# Fitting an antibody to a J domain-containing protein

The target, a J domain-containing protein from Myxococcota, poses a mixed chemical problem. Its site spans helices and loops where greasy side chains lie beside charged ones, so a binder must cover nonpolar surface without stranding polar groups away from water.

Target sequence: MSYREARELARLRHELRQRLLSSHGDGAQAVLARFRQAAEVHSSTSPELRGEYERWKLRFELLMNAPRPN

Starting antibody Fv: VH: EVQLQQSGAEIVRSGASVKLSCAASGFLLTYYKIHWVKQRPEQGLEWIGWISAFFDEAAYAPKFQGKATMTADTSSNTAYLQLSRLTSEDTAVYFCNGRLLGSPNGPFMYWGQGTTLTVSS VL: DVLMTQTPLSLPVSLGDQASISCRSSQSLVDSEGNNLLEWYLQKPGQSPKLLIYKASNRASGVPDRFSGSGSGTDFTLKISRVEAEDLGVYYCFQYFPPPYTFGGGTKLEIK

Residues are numbered sequentially along each chain, not by an antibody scheme. Each design mutates the best one so far, the incumbent, and is compared with it. All structures and outcomes here are computed predictions about the interface, not measurements.

## Design 1

Problem: What happens on mutating heavy-chain Ser52 to Asn in CDR-H2 and light-chain Glu33 to Tyr in CDR-L1?

Solution: The design comes out behind in the prediction. In the incumbent, Ser52 grazes target Leu21, while Glu33 forms a salt bridge with target Arg19 and sits near the like-charged target Glu15. Tyrosine cannot keep that bridge, and asparagine needs more room than serine. The variant has no reliable pose, however, and neither mutation can be blamed alone.

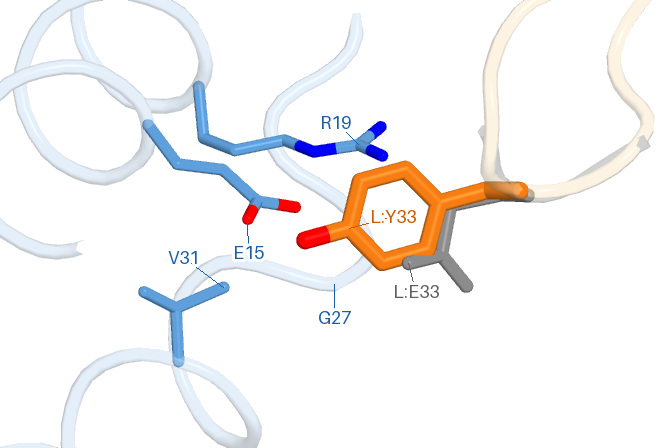
Light-chain Glu33 to Tyr is overlaid on the earlier pose near target Glu15 and Arg19, with the old side chain gray, the new one orange and target residues blue. These views use one predicted model apiece and draw its polar contacts as dashes; a bond that most other predictions lack is treated as absent in the text.

## Design 2

Problem: How does mutating heavy-chain Phe54 to Met in CDR-H2 affect the interface?

Solution: It is predicted to strengthen binding, and this design becomes the incumbent. Phenylalanine lies against target Arg59, Leu62 and Leu63; methionine keeps only Arg59 and Leu63. Elsewhere, heavy-chain Tyr31, Leu101 and Pro104 gain contact with target Leu63, Leu20 and Asp26, respectively, while heavy-chain Val2 leaves target Pro69 and a backbone hydrogen bond to target Ser22 disappears. A flexible nonpolar side chain may let the neighboring loops settle better.

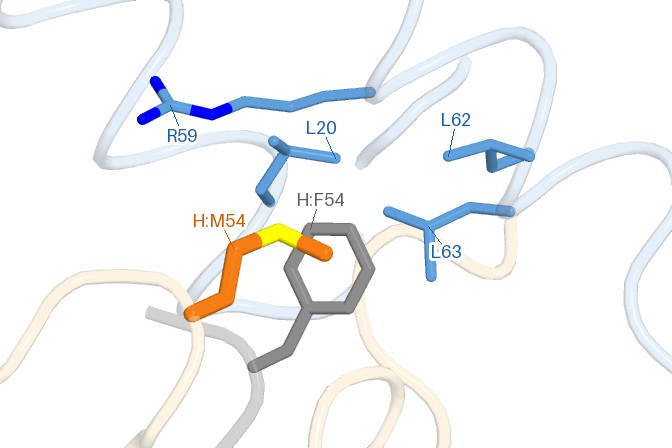
Heavy-chain Phe54 to Met is shown with target Leu20, Arg59, Leu62 and Leu63.

## Design 3

Problem: What follows from mutating light-chain Glu33 to Ala?

Solution: Predicted binding is about the same, so the incumbent stays. Alanine gives up the salt bridge to target Arg19, but also removes a negative charge that now lies near target Asp26. The lost attraction and relieved repulsion may cancel.

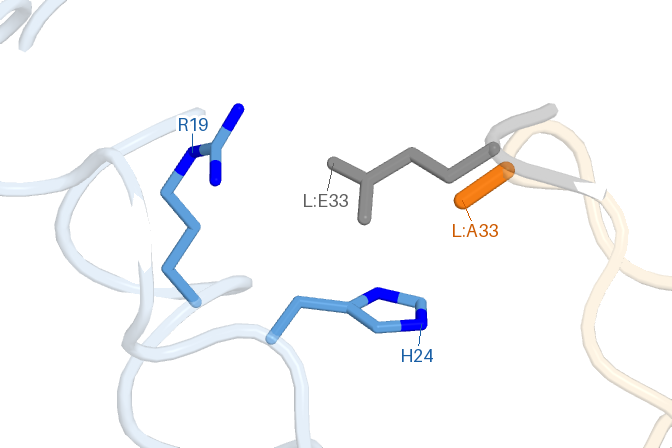
Light-chain Glu33 to Ala is shown with target Arg19 and His24.

## Design 4

Problem: How does the antibody fare with heavy-chain Lys33 to Tyr in CDR-H1 and Leu101 to Met in CDR-H3?

Solution: It is expected to be a far weaker binder. Lys33 rests against target Leu21 and hydrogen-bonds to its backbone, while Leu101 nestles among target Leu20, Leu21 and Leu63. Both mutations could disturb the hold around Leu21, and a rigid ring is unlikely to reproduce lysine's bonding geometry. Without a dependable pose, this remains an inference.

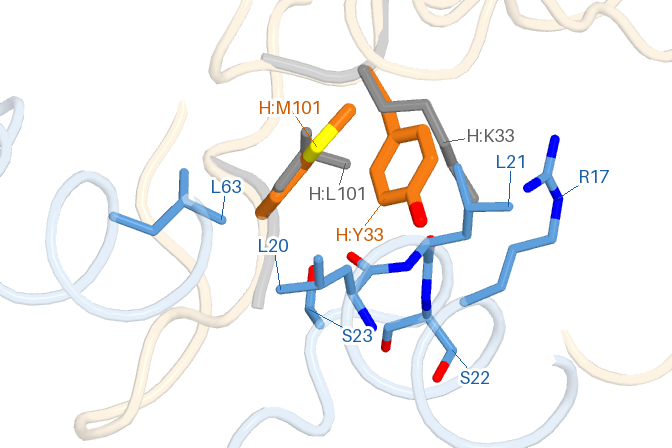
Heavy-chain Lys33 to Tyr and Leu101 to Met are overlaid on the earlier pose beside target Leu20, Leu21 and Leu63.

## Design 5

Problem: What do heavy-chain Pro104 to Phe and Phe108 to Tyr, both in CDR-H3, do together?

Solution: They are predicted to boost binding greatly, and both carry forward. Pro104 touches only target Asp26, whereas phenylalanine reaches target Leu20, Gly25, Phe60, Leu63 and Met64, a nonpolar patch well suited to an aromatic ring. Tyr108 keeps the contacts with target Arg68 and Pro69 and adds a hydrogen bond to that arginine. Heavy-chain Ser103 also gains a hydrogen bond to target Ser23, and heavy-chain Leu100 shifts from target Arg68 to Ala66. Burying the patch is a plausible explanation, though the two mutations are not tested separately here.

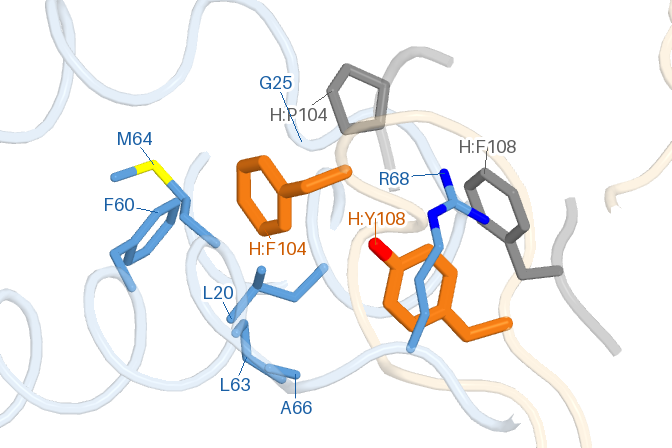
Heavy-chain Pro104 to Phe and Phe108 to Tyr are shown with target Leu20, Phe60, Leu63, Met64 and Arg68.

## Design 6

Problem: What is the effect of heavy-chain Phe55 to Tyr and Glu57 to Gly in CDR-H2?

Solution: The design falls far behind in the prediction. Phe55 lies against target Arg17, Leu20, Leu21 and Trp56, and its backbone hydrogen-bonds to Arg17. Glu57 forms a salt bridge with the same arginine. The variant cannot be placed with confidence, but glycine removes the charge and tyrosine may push a hydroxyl into greasy surroundings. Either could be costly.

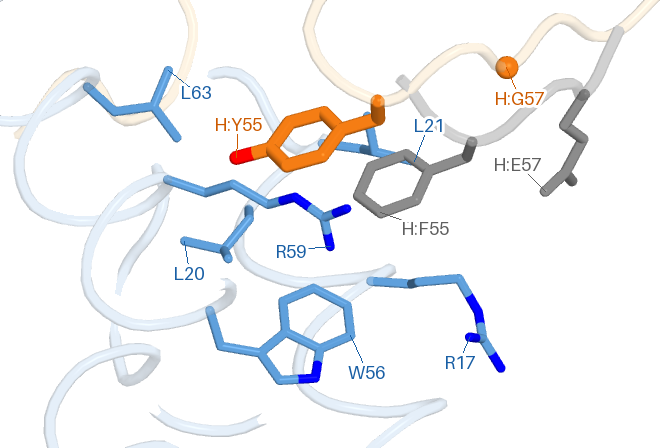
Heavy-chain Phe55 to Tyr and Glu57 to Gly are shown with target Arg17, Leu20, Leu21 and Trp56.

## Design 7

Problem: What about heavy-chain Glu57 to Asp with Leu101 to Pro?

Solution: This design is predicted to bind far more weakly. Aspartate keeps the charge but has less reach toward target Arg17. Proline replaces the side chain touching target Leu20, Leu21 and Leu63, and constrains the CDR-H3 backbone. No trustworthy pose emerges to show which change matters more.

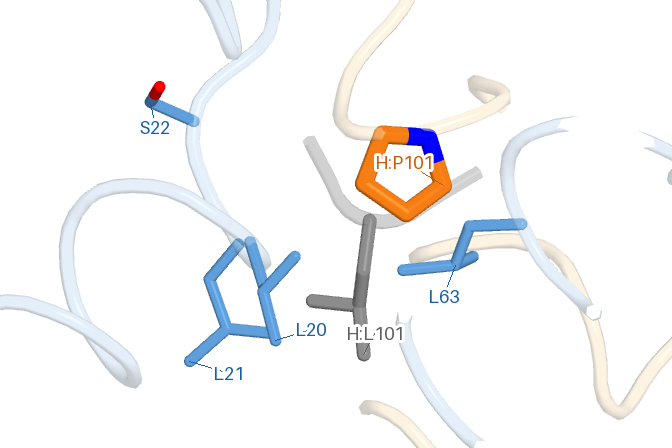
Heavy-chain Leu101 to Pro is shown with target Leu20, Leu21, Ser22 and Leu63.

## Design 8

Problem: How does heavy-chain Tyr31 to Leu in CDR-H1 compare with the incumbent?

Solution: It comes out ahead in the prediction and is kept. Both side chains touch target Leu62 and Leu63, so the local contacts do not explain the gain. Leucine may fit this aliphatic surface more comfortably, and a new hydrogen bond from heavy-chain Tyr110 to the backbone of target Pro67 may contribute.

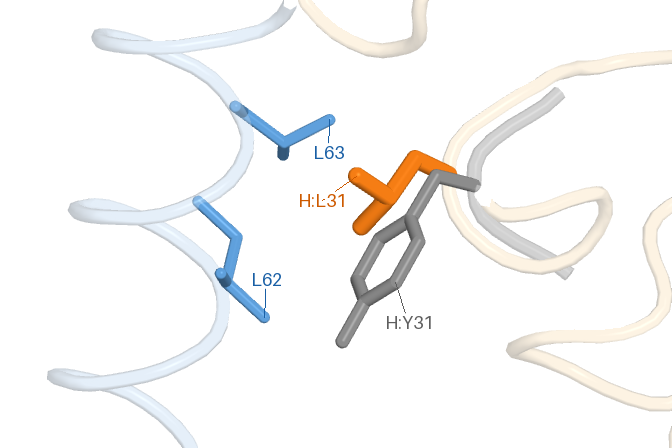
Heavy-chain Tyr31 to Leu is shown with target Leu62 and Leu63.

## Design 9

Problem: What results from heavy-chain Met54 to Asp in CDR-H2 and Gly102 to His in CDR-H3?

Solution: The pair is predicted to diminish binding sharply. Asp54 turns the packing against target Arg59 into a salt bridge, and hydrogen bonds appear elsewhere to target Ser23 and Arg17. His102 touches target Leu20 and Asp26, but glycine's backbone-to-backbone hydrogen bonds with target Leu20 and Gly25 are gone. Lacking a side chain probably lets glycine approach closely enough to make them. Stripping water from the new aspartate could also carry a cost.

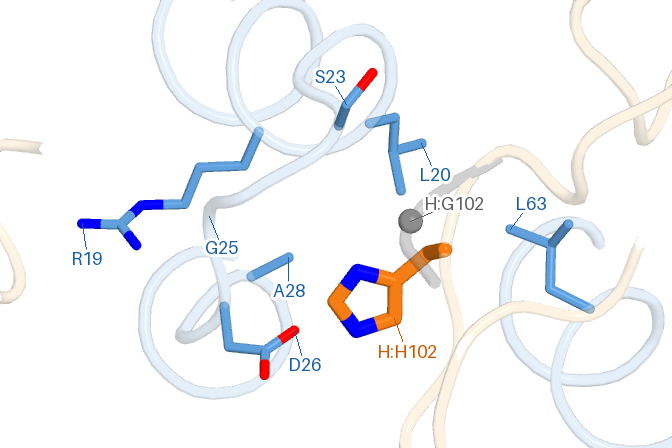
Heavy-chain Gly102 to His is shown with target Leu20, Gly25 and Asp26.

## Design 10

Problem: What does light-chain Val30 to Leu in CDR-L1 do?

Solution: The prediction is essentially unchanged, and valine stays. Neither side chain makes lasting contact with the target, so the extra carbon appears to have nothing to cover.

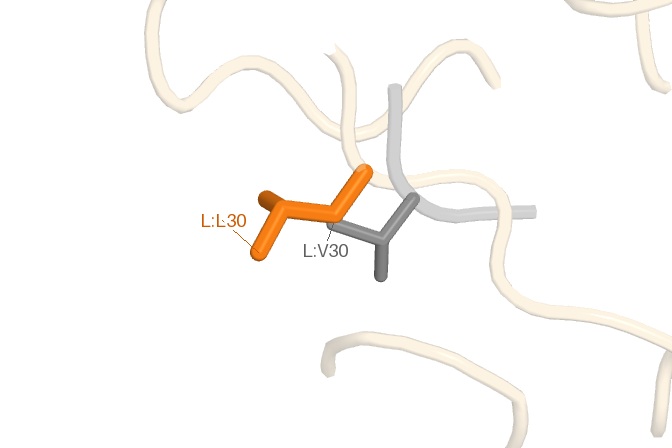
Light-chain Val30 to Leu is shown with no target residue close enough to draw.

## Design 11

Problem: How does the design respond to heavy-chain Ser52 to Gly and Tyr108 to Gly?

Solution: It comes out about level in the prediction, leaving the incumbent in place. Position 52 loses its faint contact with target Leu21. Position 108 gives up packing against target Arg68 and Pro69 and merely brushes the arginine. Meanwhile, the backbones of heavy-chain Phe104, Gly106 and Pro107 gain hydrogen bonds to target Arg68, which may compensate for the missing ring.

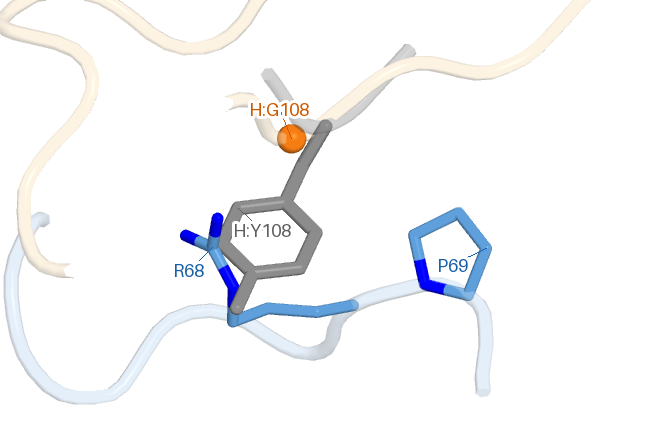
Heavy-chain Tyr108 to Gly is shown with target Arg68 and Pro69.

## Design 12

Problem: What happens with heavy-chain Asp56 to Ser in CDR-H2 and Tyr108 to Leu in CDR-H3?

Solution: The design is predicted to bind more tightly and becomes the incumbent. Leu108 still rests against target Arg68 and Pro69. The backbones of heavy-chain Phe104 and Asn105 gain hydrogen bonds to that arginine, and Asn105 also bonds to the backbone of target Met64, although heavy-chain Tyr110 loses its bond to target Pro67. Leucine may preserve packing while leaving the loop room to close around the arginine. Position 56 has no persistent contact before or after, but an indirect contribution remains possible.

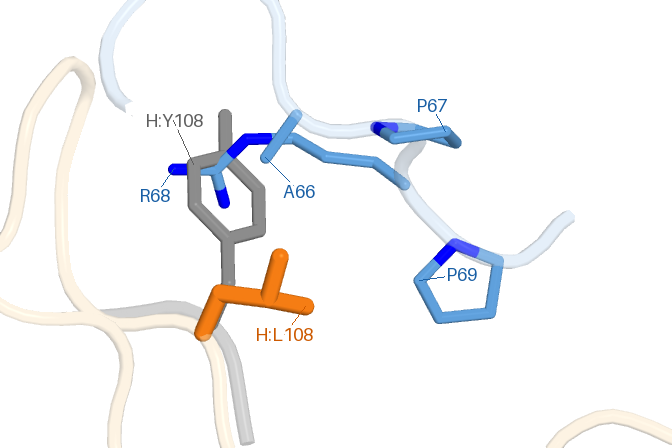
Heavy-chain Tyr108 to Leu is shown with target Ala66, Pro67, Arg68 and Pro69.

## Design 13

Problem: What comes of mutating heavy-chain Phe104 to Tyr?

Solution: The added hydroxyl is predicted to weaken binding. The ring keeps target Phe60 and Leu63 but loses target Leu20, Gly25 and Met64. Backbone hydrogen bonds from heavy-chain residues 104 through 106 to target Arg68 vanish, as does the bond from heavy-chain Asn105 to target Met64. New contacts with target Ala66 and Pro67 apparently do not compensate. The nonpolar patch probably accommodates the hydroxyl poorly, shifting the loop.

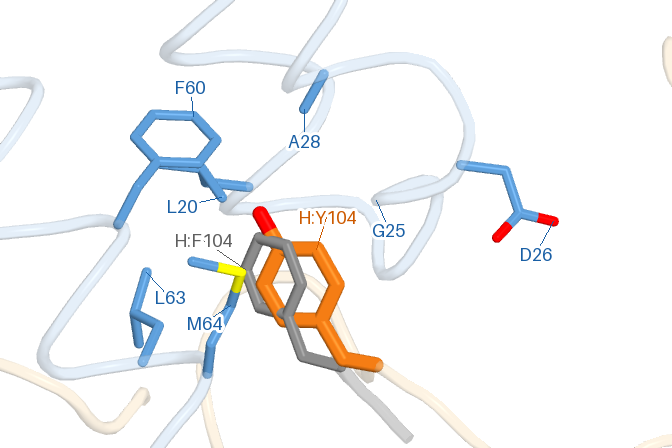
Heavy-chain Phe104 to Tyr is shown with target Leu20, Gly25, Phe60, Leu63 and Met64.

## Design 14

Problem: How does light-chain Val30 to Leu fare on the present incumbent?

Solution: Predicted binding again holds steady, and the mutation is dropped. Despite the intervening heavy-chain mutations, neither valine nor leucine consistently reaches the target.

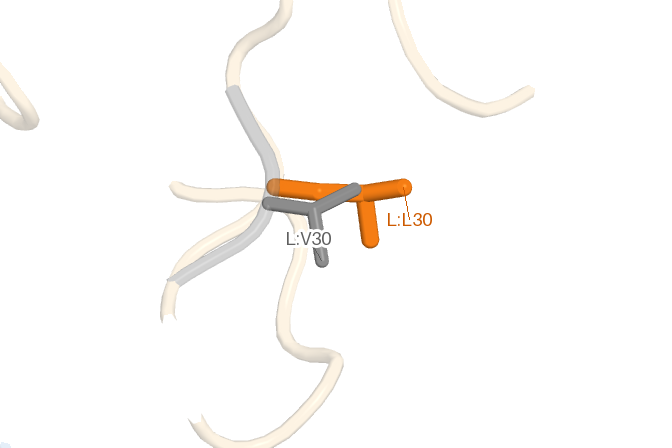
Light-chain Val30 to Leu is shown without target residues, none being near enough.

## Design 15

Problem: What do heavy-chain Leu101 to Met and Ser103 to Ala do in CDR-H3?

Solution: The design is expected to bind about as well as the incumbent, which stays. Methionine keeps target Leu20 but loses target Leu21 and Leu63. Alanine still touches target Ser23, without serine's hydrogen bond. The contacts do not explain why these losses cost so little. Tolerance of methionine here points toward heavy-chain Lys33 to Tyr as the trouble in design 4, although the surrounding sequence differs.

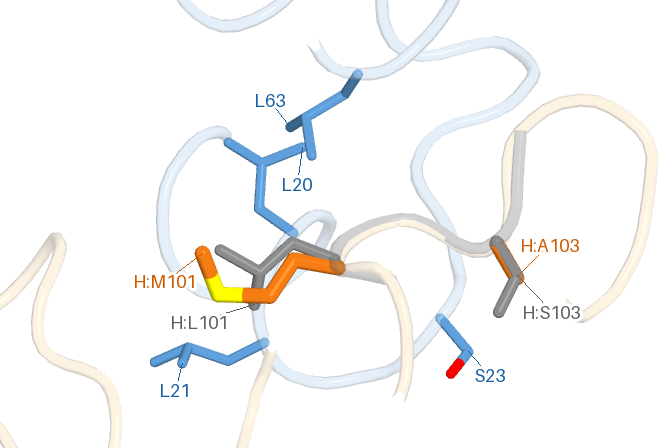
Heavy-chain Leu101 to Met and Ser103 to Ala are shown with target Leu20, Leu21, Ser23 and Leu63.

## What the predictions favor

Design 12 is the best overall and is expected to be a far stronger binder than the start, with a confidently modelled interface. It carries heavy-chain Tyr31 to Leu, Phe54 to Met, Asp56 to Ser, Pro104 to Phe and Phe108 to Leu.

Final sequence: VH: EVQLQQSGAEIVRSGASVKLSCAASGFLLTLYKIHWVKQRPEQGLEWIGWISAMFSEAAYAPKFQGKATMTADTSSNTAYLQLSRLTSEDTAVYFCNGRLLGSFNGPLMYWGQGTTLTVSS VL: DVLMTQTPLSLPVSLGDQASISCRSSQSLVDSEGNNLLEWYLQKPGQSPKLLIYKASNRASGVPDRFSGSGSGTDFTLKISRVEAEDLGVYYCFQYFPPPYTFGGGTKLEIK

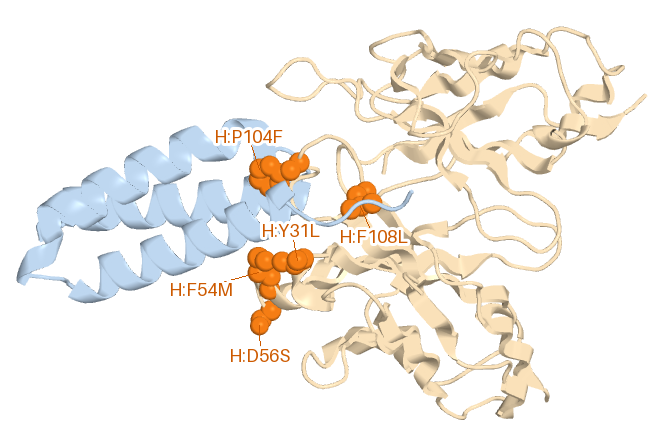
The whole final complex is shown with the target pale blue, the binder pale orange and side chains that differ from the start as orange spheres.

The predictions favor nonpolar heavy-chain side chains over the target's helices. Phe104 covers the patch around target Leu20, Phe60, Leu63 and Met64, while heavy-chain Phe55 and Leu101 meet target Leu20 and Leu21. At heavy-chain positions 31 and 54, leucine and methionine respectively fare better than the original aromatic rings.

Polar contacts complete the modelled interface. Heavy-chain Lys33 and Gly102 hydrogen-bond to the target's backbone, heavy-chain Glu57 pairs with target Arg17, and the CDR-H3 backbone gathers around target Arg68, with heavy-chain Leu108 alongside. The light chain tolerates leucine at 30 and alanine at 33, with no predicted gain.

The clearest thing to avoid is a hydroxyl on the ring at heavy-chain 104. Paired mutations also caution, without isolating a cause, against tyrosine at heavy-chain 33 or 55, aspartate at 54, a shortened or missing acid at 57, proline at 101 and a bulky side chain at 102.